The target was orotidine 5'-phosphate decarboxylase, an enzyme of pyrimidine biosynthesis, from a marine sediment metagenome; the sequence used may represent a single domain. The site comprised several largely hydrophobic strands, together with neighbouring helices and loops that carry charged side chains.

Target sequence: MGVVSKIKEASDLPIIADFKIADVPHTNQRIARCAYDAGADAVIAHAFVGRDSLEAIIKVAEEKGDRGVIVVPNMSHPGASMFIGSVSERMAKLAVDVGATGVIGPATRPKEIMALRSWVGKELLILTPGVGV

Starting minibinder, 92 residues: SRNRFFDRMLELAEEASKVFEENGIEPPPGDGEYLDVVDEEGREKPVFRILVPPEAGIRIYVTSSKGRRIVVREPGESPEEVAERVREVLNN

The predicted pose of the binder on its target:
């Protein structure tokens, strides 16, 4: 967290704490609060932990003001199809229901990005991770 | 939903898209995080951001009109040293 504070001092760019938060409600709150207090503008959390665990993070973001919550509604590796892939639409819509700022979408998969957009509407950000060179 | 973070991300996406368009430059493929601002035509605009992964491995992705740079925290590097390298990348 000290690194986040120093980077924030050096630039005006938004900082996203990519912790992939995935715990019970009170633990999610502590992790999110720590990240925001260190200067992160947004945190990333998994939707598969459910509504109460996501809402716990949303409440912290609302208390801090002007903070983002980015939700992961799926993953792109082959193993994701075993469990979370079949409920990805439900998880994307959960992100909307809890008032998340945006969702993570799959890079270079335009049909999946279009589907994700249709589920979350135009008011949520869709961020796609880059493929390193 | 609508907050300072949201607005800042949209501003960056619009600014980057304008710079690329005015210079006839295609955004680098697969080189970063995208902000999907879906308009009526379904166009996606690239976004420039800093990701802060778990403390043990800070990777900072910086995209500018001069290209994509990756700043990886080196062992023993202080937070101040990392921030200065990020600032240098952002200014060049």

All structures and effects on binding described here were computed, not measured. Each step made one or two replacements in the parent, meaning the best design so far, and only improvements were carried forward.

Step 1 combined Y34->T, in a binder loop, with V52->Y in strand 3. The starting design had no reliable placement on the target, so neither old residue had assignable contacts. The pair made little difference to predicted binding. The variant also lacked a dependable pose, leaving little to learn about either position.

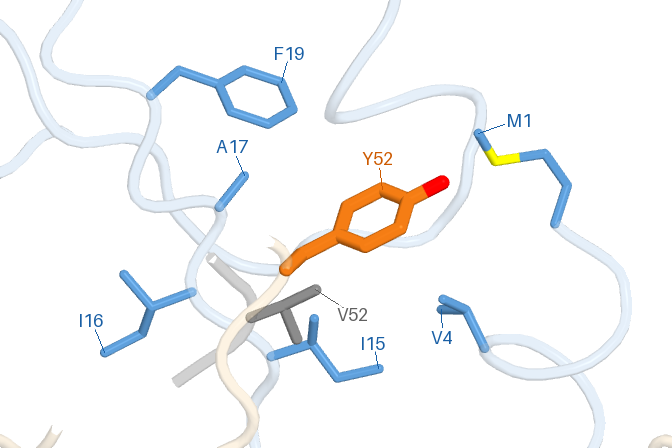
Binder V52->Y, with the old side chain in gray, the new one in orange, and target residues including V4, I16 and F19 in blue. Only one of the repeated predictions is pictured each time, with dashes for its possible hydrogen bonds; the text follows the consensus of the predictions, so the two can differ.

Step 2 made D36->N in strand 1 and R73->M in a loop, again with no established contacts to lose. In the model, these rendered the binder far stickier toward the target, and the variant became the parent. N36 formed a backbone-to-backbone hydrogen bond with target T128, and M73 grazed target V3. Removing two charges may have eased burial against a hydrophobic surface, although neither replacement was tested separately.

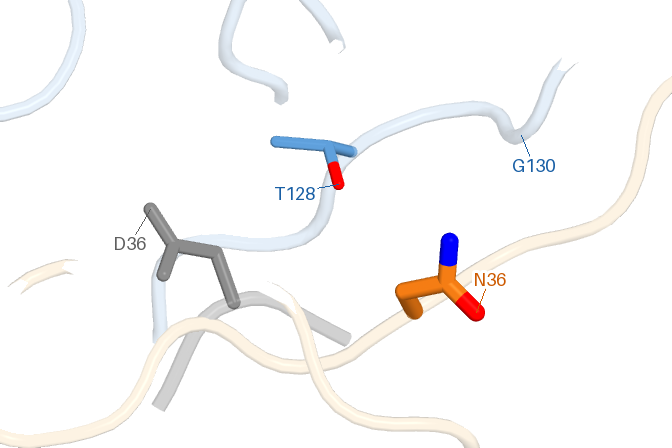
Binder D36->N, with the two designs superposed, beside target T128 and G130.

Step 3 paired L35->Y in strand 1 with L90->T in helix 2. Binder L35 had rested on target I16 and L127, and binder L90 on target S11. The variant was predicted to bind far less tightly than the parent and was dropped. It no longer had a reliable pose. Tyrosine may have fitted poorly in the leucine's space, or threonine may have weakened the helix.

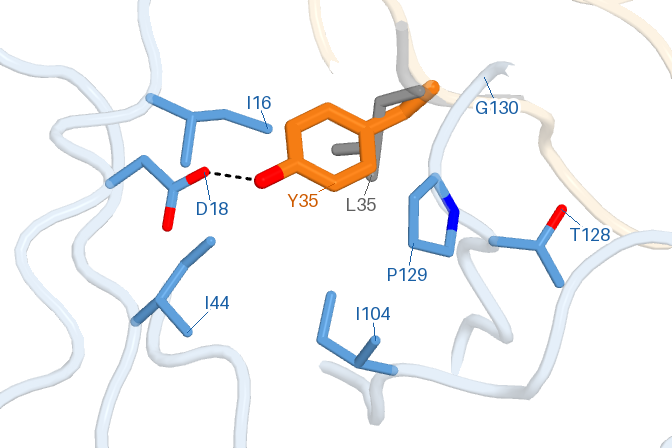
Binder L35->Y among target residues including I16, I44, I104 and T128.

Step 4 introduced R2->L in the N-terminal loop and V52->A in strand 3. Binder R2 had made a salt bridge with target E123, while binder V52 had contacted target V4 and paired with the backbone of target I16 and D18. All told, modelled binding was much weaker, and the parent stayed. No convincing placement remained. Loss of the salt bridge could have been responsible, as could alanine's smaller surface and weaker preference for strands.

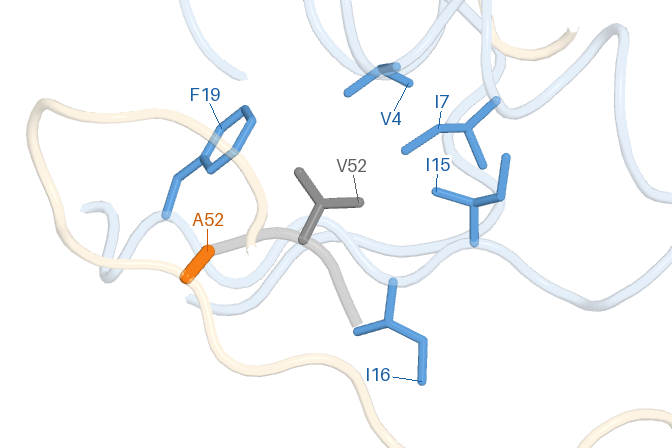
Binder V52->A, with the designs superposed, near target V4, I7, I15, I16 and F19.

Step 5 tried S1->Y at the N terminus and L35->S in strand 1. Binder S1 had hydrogen-bonded to the backbone of target G99 and A100, and binder L35 had lain against target I16 and L127. The pair badly hurt predicted binding and was discarded. The binder lost its defined position. Both a larger and a smaller substitute for L35 had now accompanied this result, suggesting a need for a fitted aliphatic side chain, though each came with a second replacement.

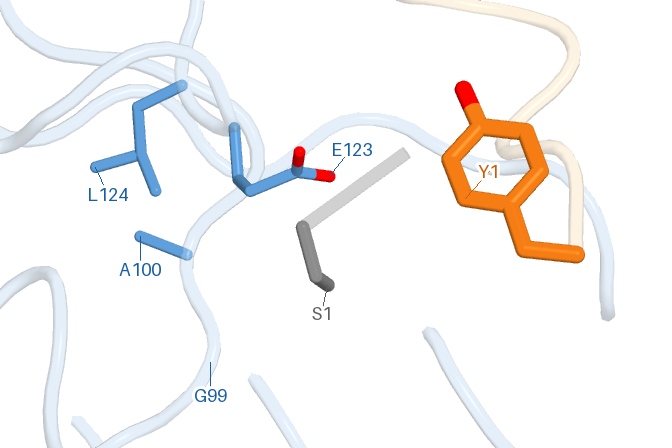
Binder S1->Y, with the designs superposed, beside target G99, A100, E123 and L124.

Step 6 made only P53->D, in strand 3, where proline had brushed target D18 and F19. This rendered the modelled binder stickier and was carried forward. D53 formed a salt bridge with target K20, despite lying near the like charge of target D18. Elsewhere, binder I58 gained contact with target V3, while binder M9 and Y34 lost packing against target I16 and G130, respectively. The attraction probably outweighed the repulsion, and removing proline may also have relaxed the strand.

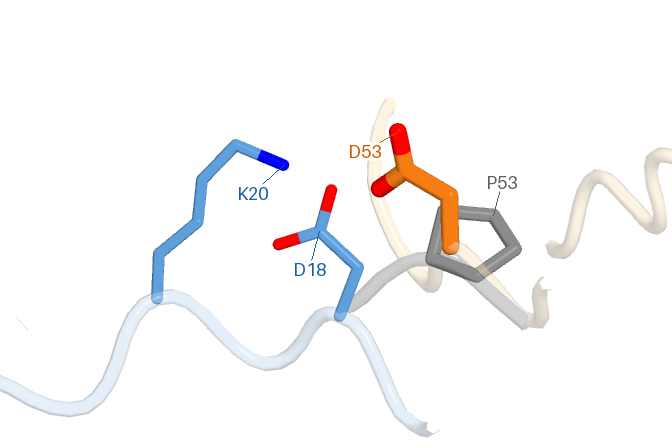
Binder P53->D beside target D18 and K20.

Step 7 combined E44->R in strand 2 with I60->V in strand 4. The glutamate had contacted target A107, I113 and T128 and hydrogen-bonded to target T108 and T128; the isoleucine had touched target I7. The variant was expected to bind about as tightly as the parent. R44 hydrogen-bonded to the backbone of target A107, and V60 still reached target I7. New contacts from binder N36 and V38 to target T128 may have offset the losses.

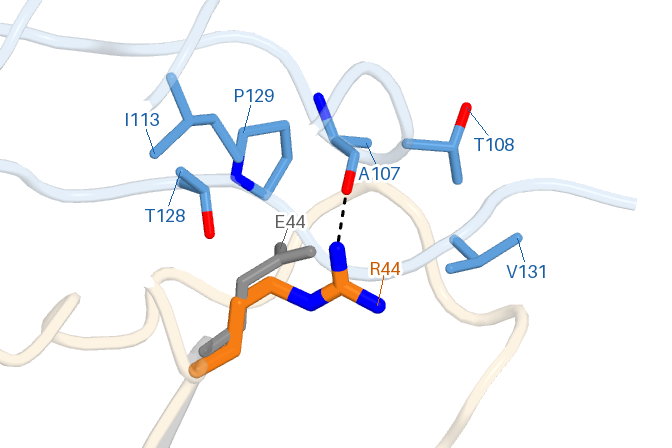
Binder E44->R near target residues including A107, T108, I113 and T128.

Step 8 made N3->Y in the N-terminal loop and A83->V in helix 2. The asparagine had hydrogen-bonded to the backbone of target R67, and the alanine had sat against target K6 and I7. Overall, computed binding was essentially unchanged. Y3 bonded to the backbone of target G99 instead, and V83 kept alanine's partners. Along with some reshuffling nearby, this looked like an even exchange.

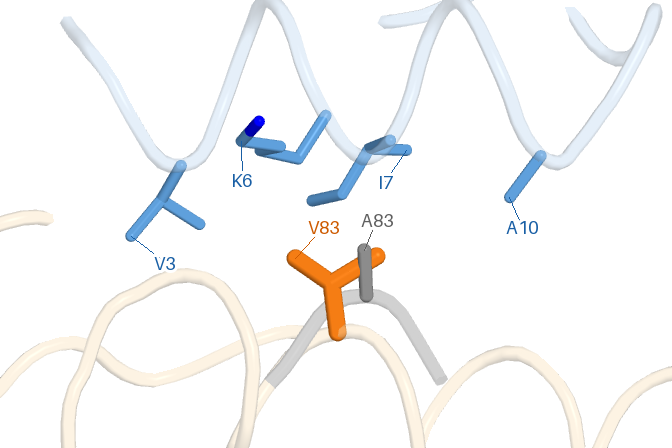
Binder A83->V beside target V3, K6, I7 and A10.

Step 9 replaced two prolines, with P28->N in a loop and P54->V in strand 3. Binder P28 had made no consistent contact, while P54 had leaned on target F19. The pair helped predicted binding and became part of the parent. V54 retained that contact and added a backbone hydrogen bond with target D18, whereas N28 found no steady partner. Binder M9 regained target I16, and binder L51 lost target D18. Valine supplies the backbone NH that proline lacks, which may have extended strand pairing, but its contribution was not isolated.

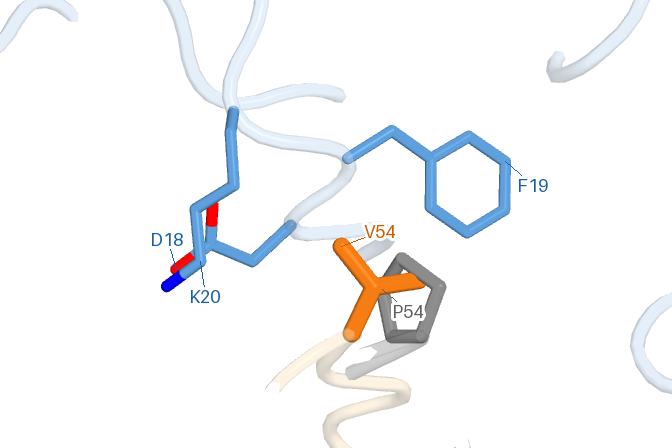
Binder P54->V alongside target D18, F19 and K20.

Step 10 tried F20->Y in helix 1 and P29->E in a loop, where neither residue had regularly touched the target. The modelled binder came out about as sticky as before. The new side chains also stayed clear of the interface, which probably explained the result. Contacts gained elsewhere, including a salt bridge from binder R4 to target D66, brought no evident benefit.

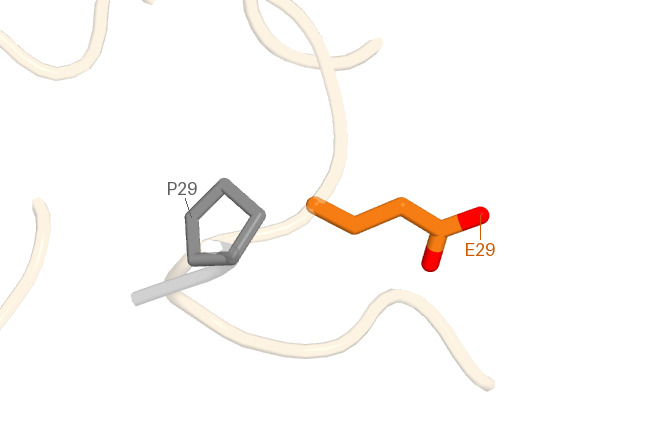
Binder P29->E, with no target residue near enough to be drawn.

Step 11 paired F6->Y in helix 1 with V54->F in strand 3. Binder F6 had nestled among target T101, E123, L124 and L125, and V54 had engaged target D18 and F19. By prediction, the variant held the target about as tightly as the parent. Both positions kept their contacts, Y6 added a hydrogen bond to the backbone of target K122, and F54 added packing against target V4 and D18. Losing the salt bridge between binder E80 and target K6 may have cancelled any gain.

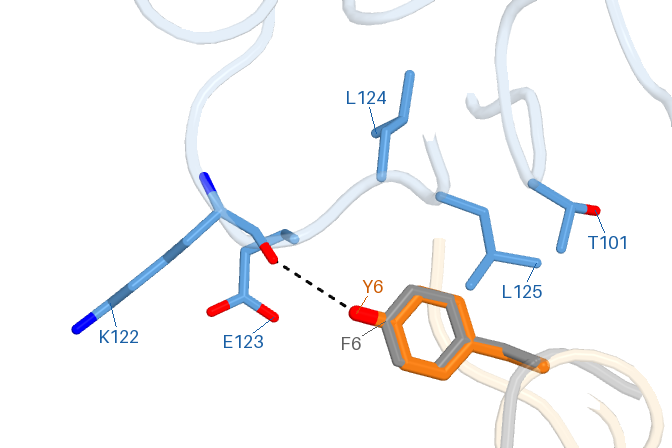
Binder F6->Y among target T101, K122, E123, L124 and L125.

Step 12 made the single loop replacement D31->S, at a position with no lasting target contact. On balance, the variant bound no differently in the calculation. S31 only skimmed target V131, presumably too lightly to matter.

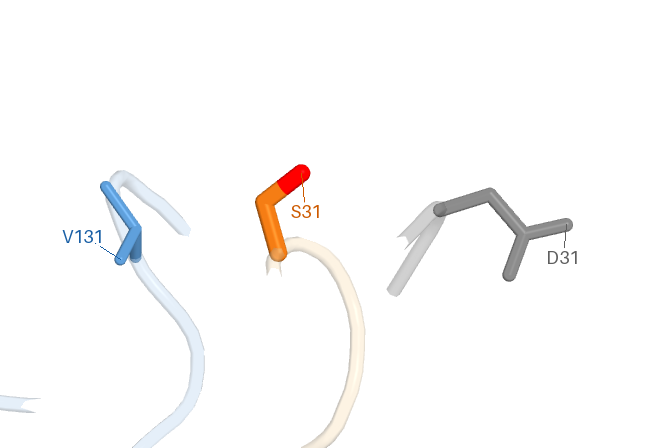
Binder D31->S, with the designs superposed, near target V131.

Step 13 introduced G42->F in strand 2 and E80->Y in helix 2. The glycine had lightly touched target I113 and M114, and the glutamate had packed against target K6 and formed a salt bridge with it. The pair left predicted binding roughly unchanged. F42 lay against target M114 and R117, but Y80 scarcely reached target K6, and binder V54 lost its backbone bond to target D18. Added packing may have balanced the lost polar interactions.

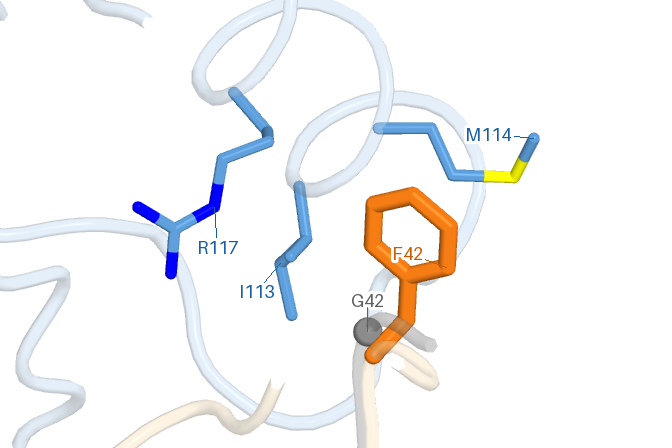
Binder G42->F beside target I113, M114 and R117.

Step 14 combined F48->M, in a loop, with R87->F in helix 2. Binder F48 had grazed target L13 and P14, and R87 had rested on target A10. These rendered the binder less sticky in the model and were not kept. The new residues had the same partners, so their own contacts did not explain the decline. Binder L35 lost contact with target I16, however, as did binder L90 with target S11, perhaps reflecting a small shift in seating.

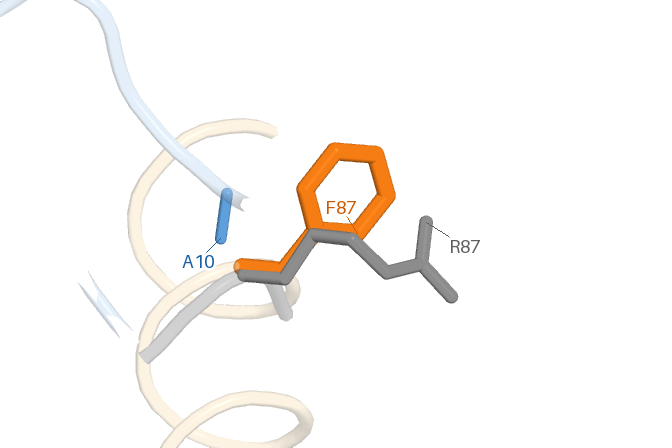
Binder R87->F next to target A10.

Step 15 tested R4->M in helix 1, where arginine had lain against target D66. Taken alone, this replacement was predicted to leave binding about as tight as the parent's. M4 made the same contact, suggesting that a long side chain sufficed without a positive charge.

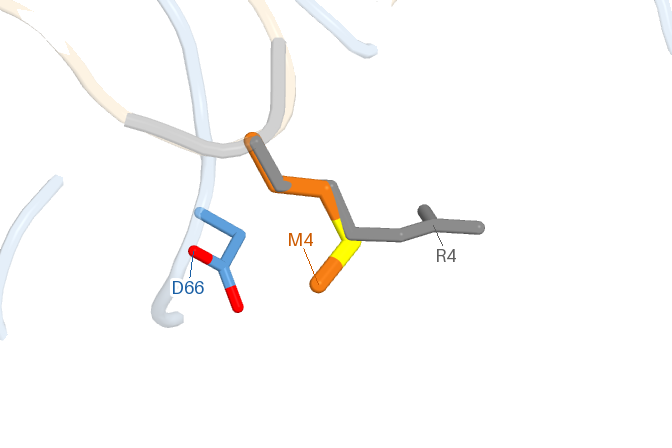
Binder R4->M next to target D66.

Step 16 made F48->Y in the loop and R49->F in the adjoining strand 3. Both old residues had made only glancing contact with target L13 and P14, and the arginine also with target I16. All told, the variant was computed to bind more strongly, and it became the parent. Y48 remained peripheral, while F49 settled against target P14 and I16. Binder N28 gained packing on target G130, although binder M9 and L35 lost target I16 and binder E44 lost target A107. An aromatic ring plausibly suited this nonpolar patch better than arginine, but the two replacements were not separated.

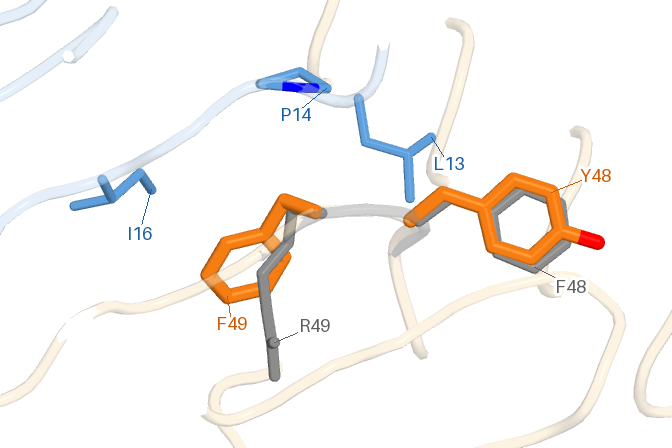
Binder R49->F and F48->Y beside target L13, P14 and I16.

Step 17 tried F5->L and F6->Y in helix 1. Binder F5 had contacted target I16, D41, A42, G68, I70 and T101, and binder F6 had covered target T101 and E123 through L125. The pair had no appreciable effect on predicted binding. L5 touched only target P14 and D41, while Y6 left target T101 and again bonded to the backbone of target K122. That bond may have compensated for the reduced packing.

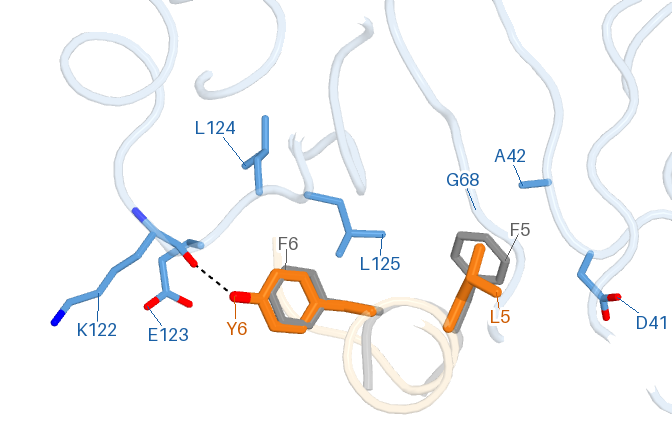
Binder F5->L and F6->Y among target residues including D41, A42, K122 and L125.

Step 18 made N3->T in the N-terminal loop, where asparagine had bonded to the backbone of target R67. The binder was modelled as neither more nor less sticky. T3 lost the bond and just brushed target T101, and binder F5 lost contact with target I70. As in step 8, the asparagine's bond appeared dispensable.

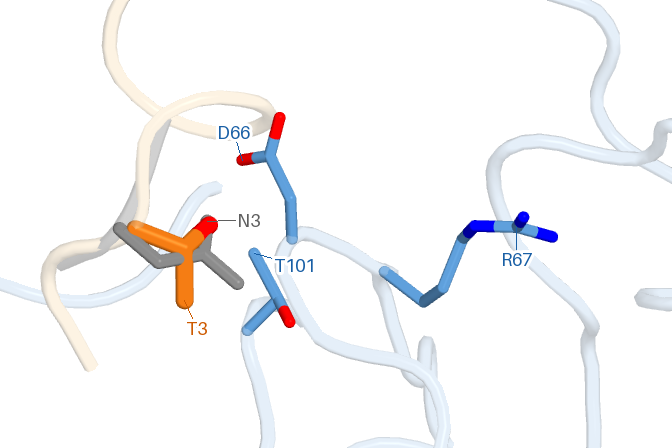
Binder N3->T near target D66, R67 and T101.

Step 19 paired L51->I in strand 3 with I58->L in strand 4, whose old side chains had met target I16 and V3, respectively. The variant was expected to bind about as tightly as the parent. Each new residue kept the same partner, and binder R8 gained contacts while binder F5 and M73 lost some. Both positions apparently accepted either isomer.

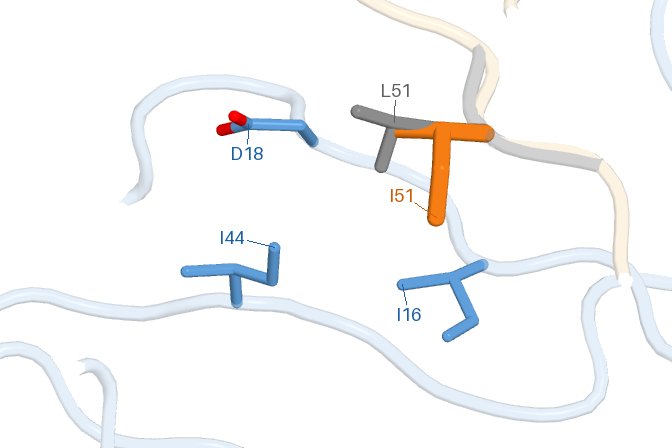
Binder L51->I beside target I16, D18 and I44.

The best design overall came from step 16 and carried P28->N, D36->N, F48->Y, R49->F, P53->D, P54->V and R73->M. Its interface was confidently modelled, and its predicted binding was far better than that of the starting design.

Final sequence: SRNRFFDRMLELAEEASKVFEENGIEPNPGDGEYLNVVDEEGREKPVYFILVDVEAGIRIYVTSSKGRRIVVMEPGESPEEVAERVREVLNN

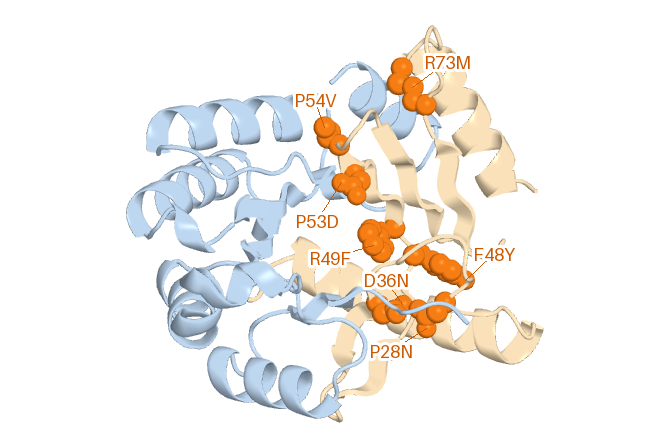
The whole final complex, with the target in pale blue, the binder in pale orange and side chains that differ from the start as orange spheres.

The predictions favored a binder that paired its backbone with the target's strands and covered the surrounding surface with nonpolar side chains. Binder I50, V52 and V54 hydrogen-bonded along target P14, I16 and D18, while binder Y34, N36 and V38 did so along target G130, T128 and I126. Around these, binder F49 and L51 covered target I16, binder F6, M9 and L10 gathered on target L125, and binder I58, I60, M73 and helix 2 met the target's N-terminal helix.

The clearest single preference was for aspartate over proline at binder position 53, within reach of target K20. Evidence from paired replacements also favored uncharged residues at binder positions 36 and 73, leucine at 35, an aromatic ring at 49, and a hydrophobic residue with a free backbone NH at 54. Binder positions 3, 4 and 31 tolerated change, and extra contacts often brought no predicted gain.

The combinations to avoid were those that put tyrosine or serine at binder position 35, or alanine at 52, alongside changes near the chain ends, since each cost the binder its modelled pose. F48->M with R87->F carried a smaller predicted penalty.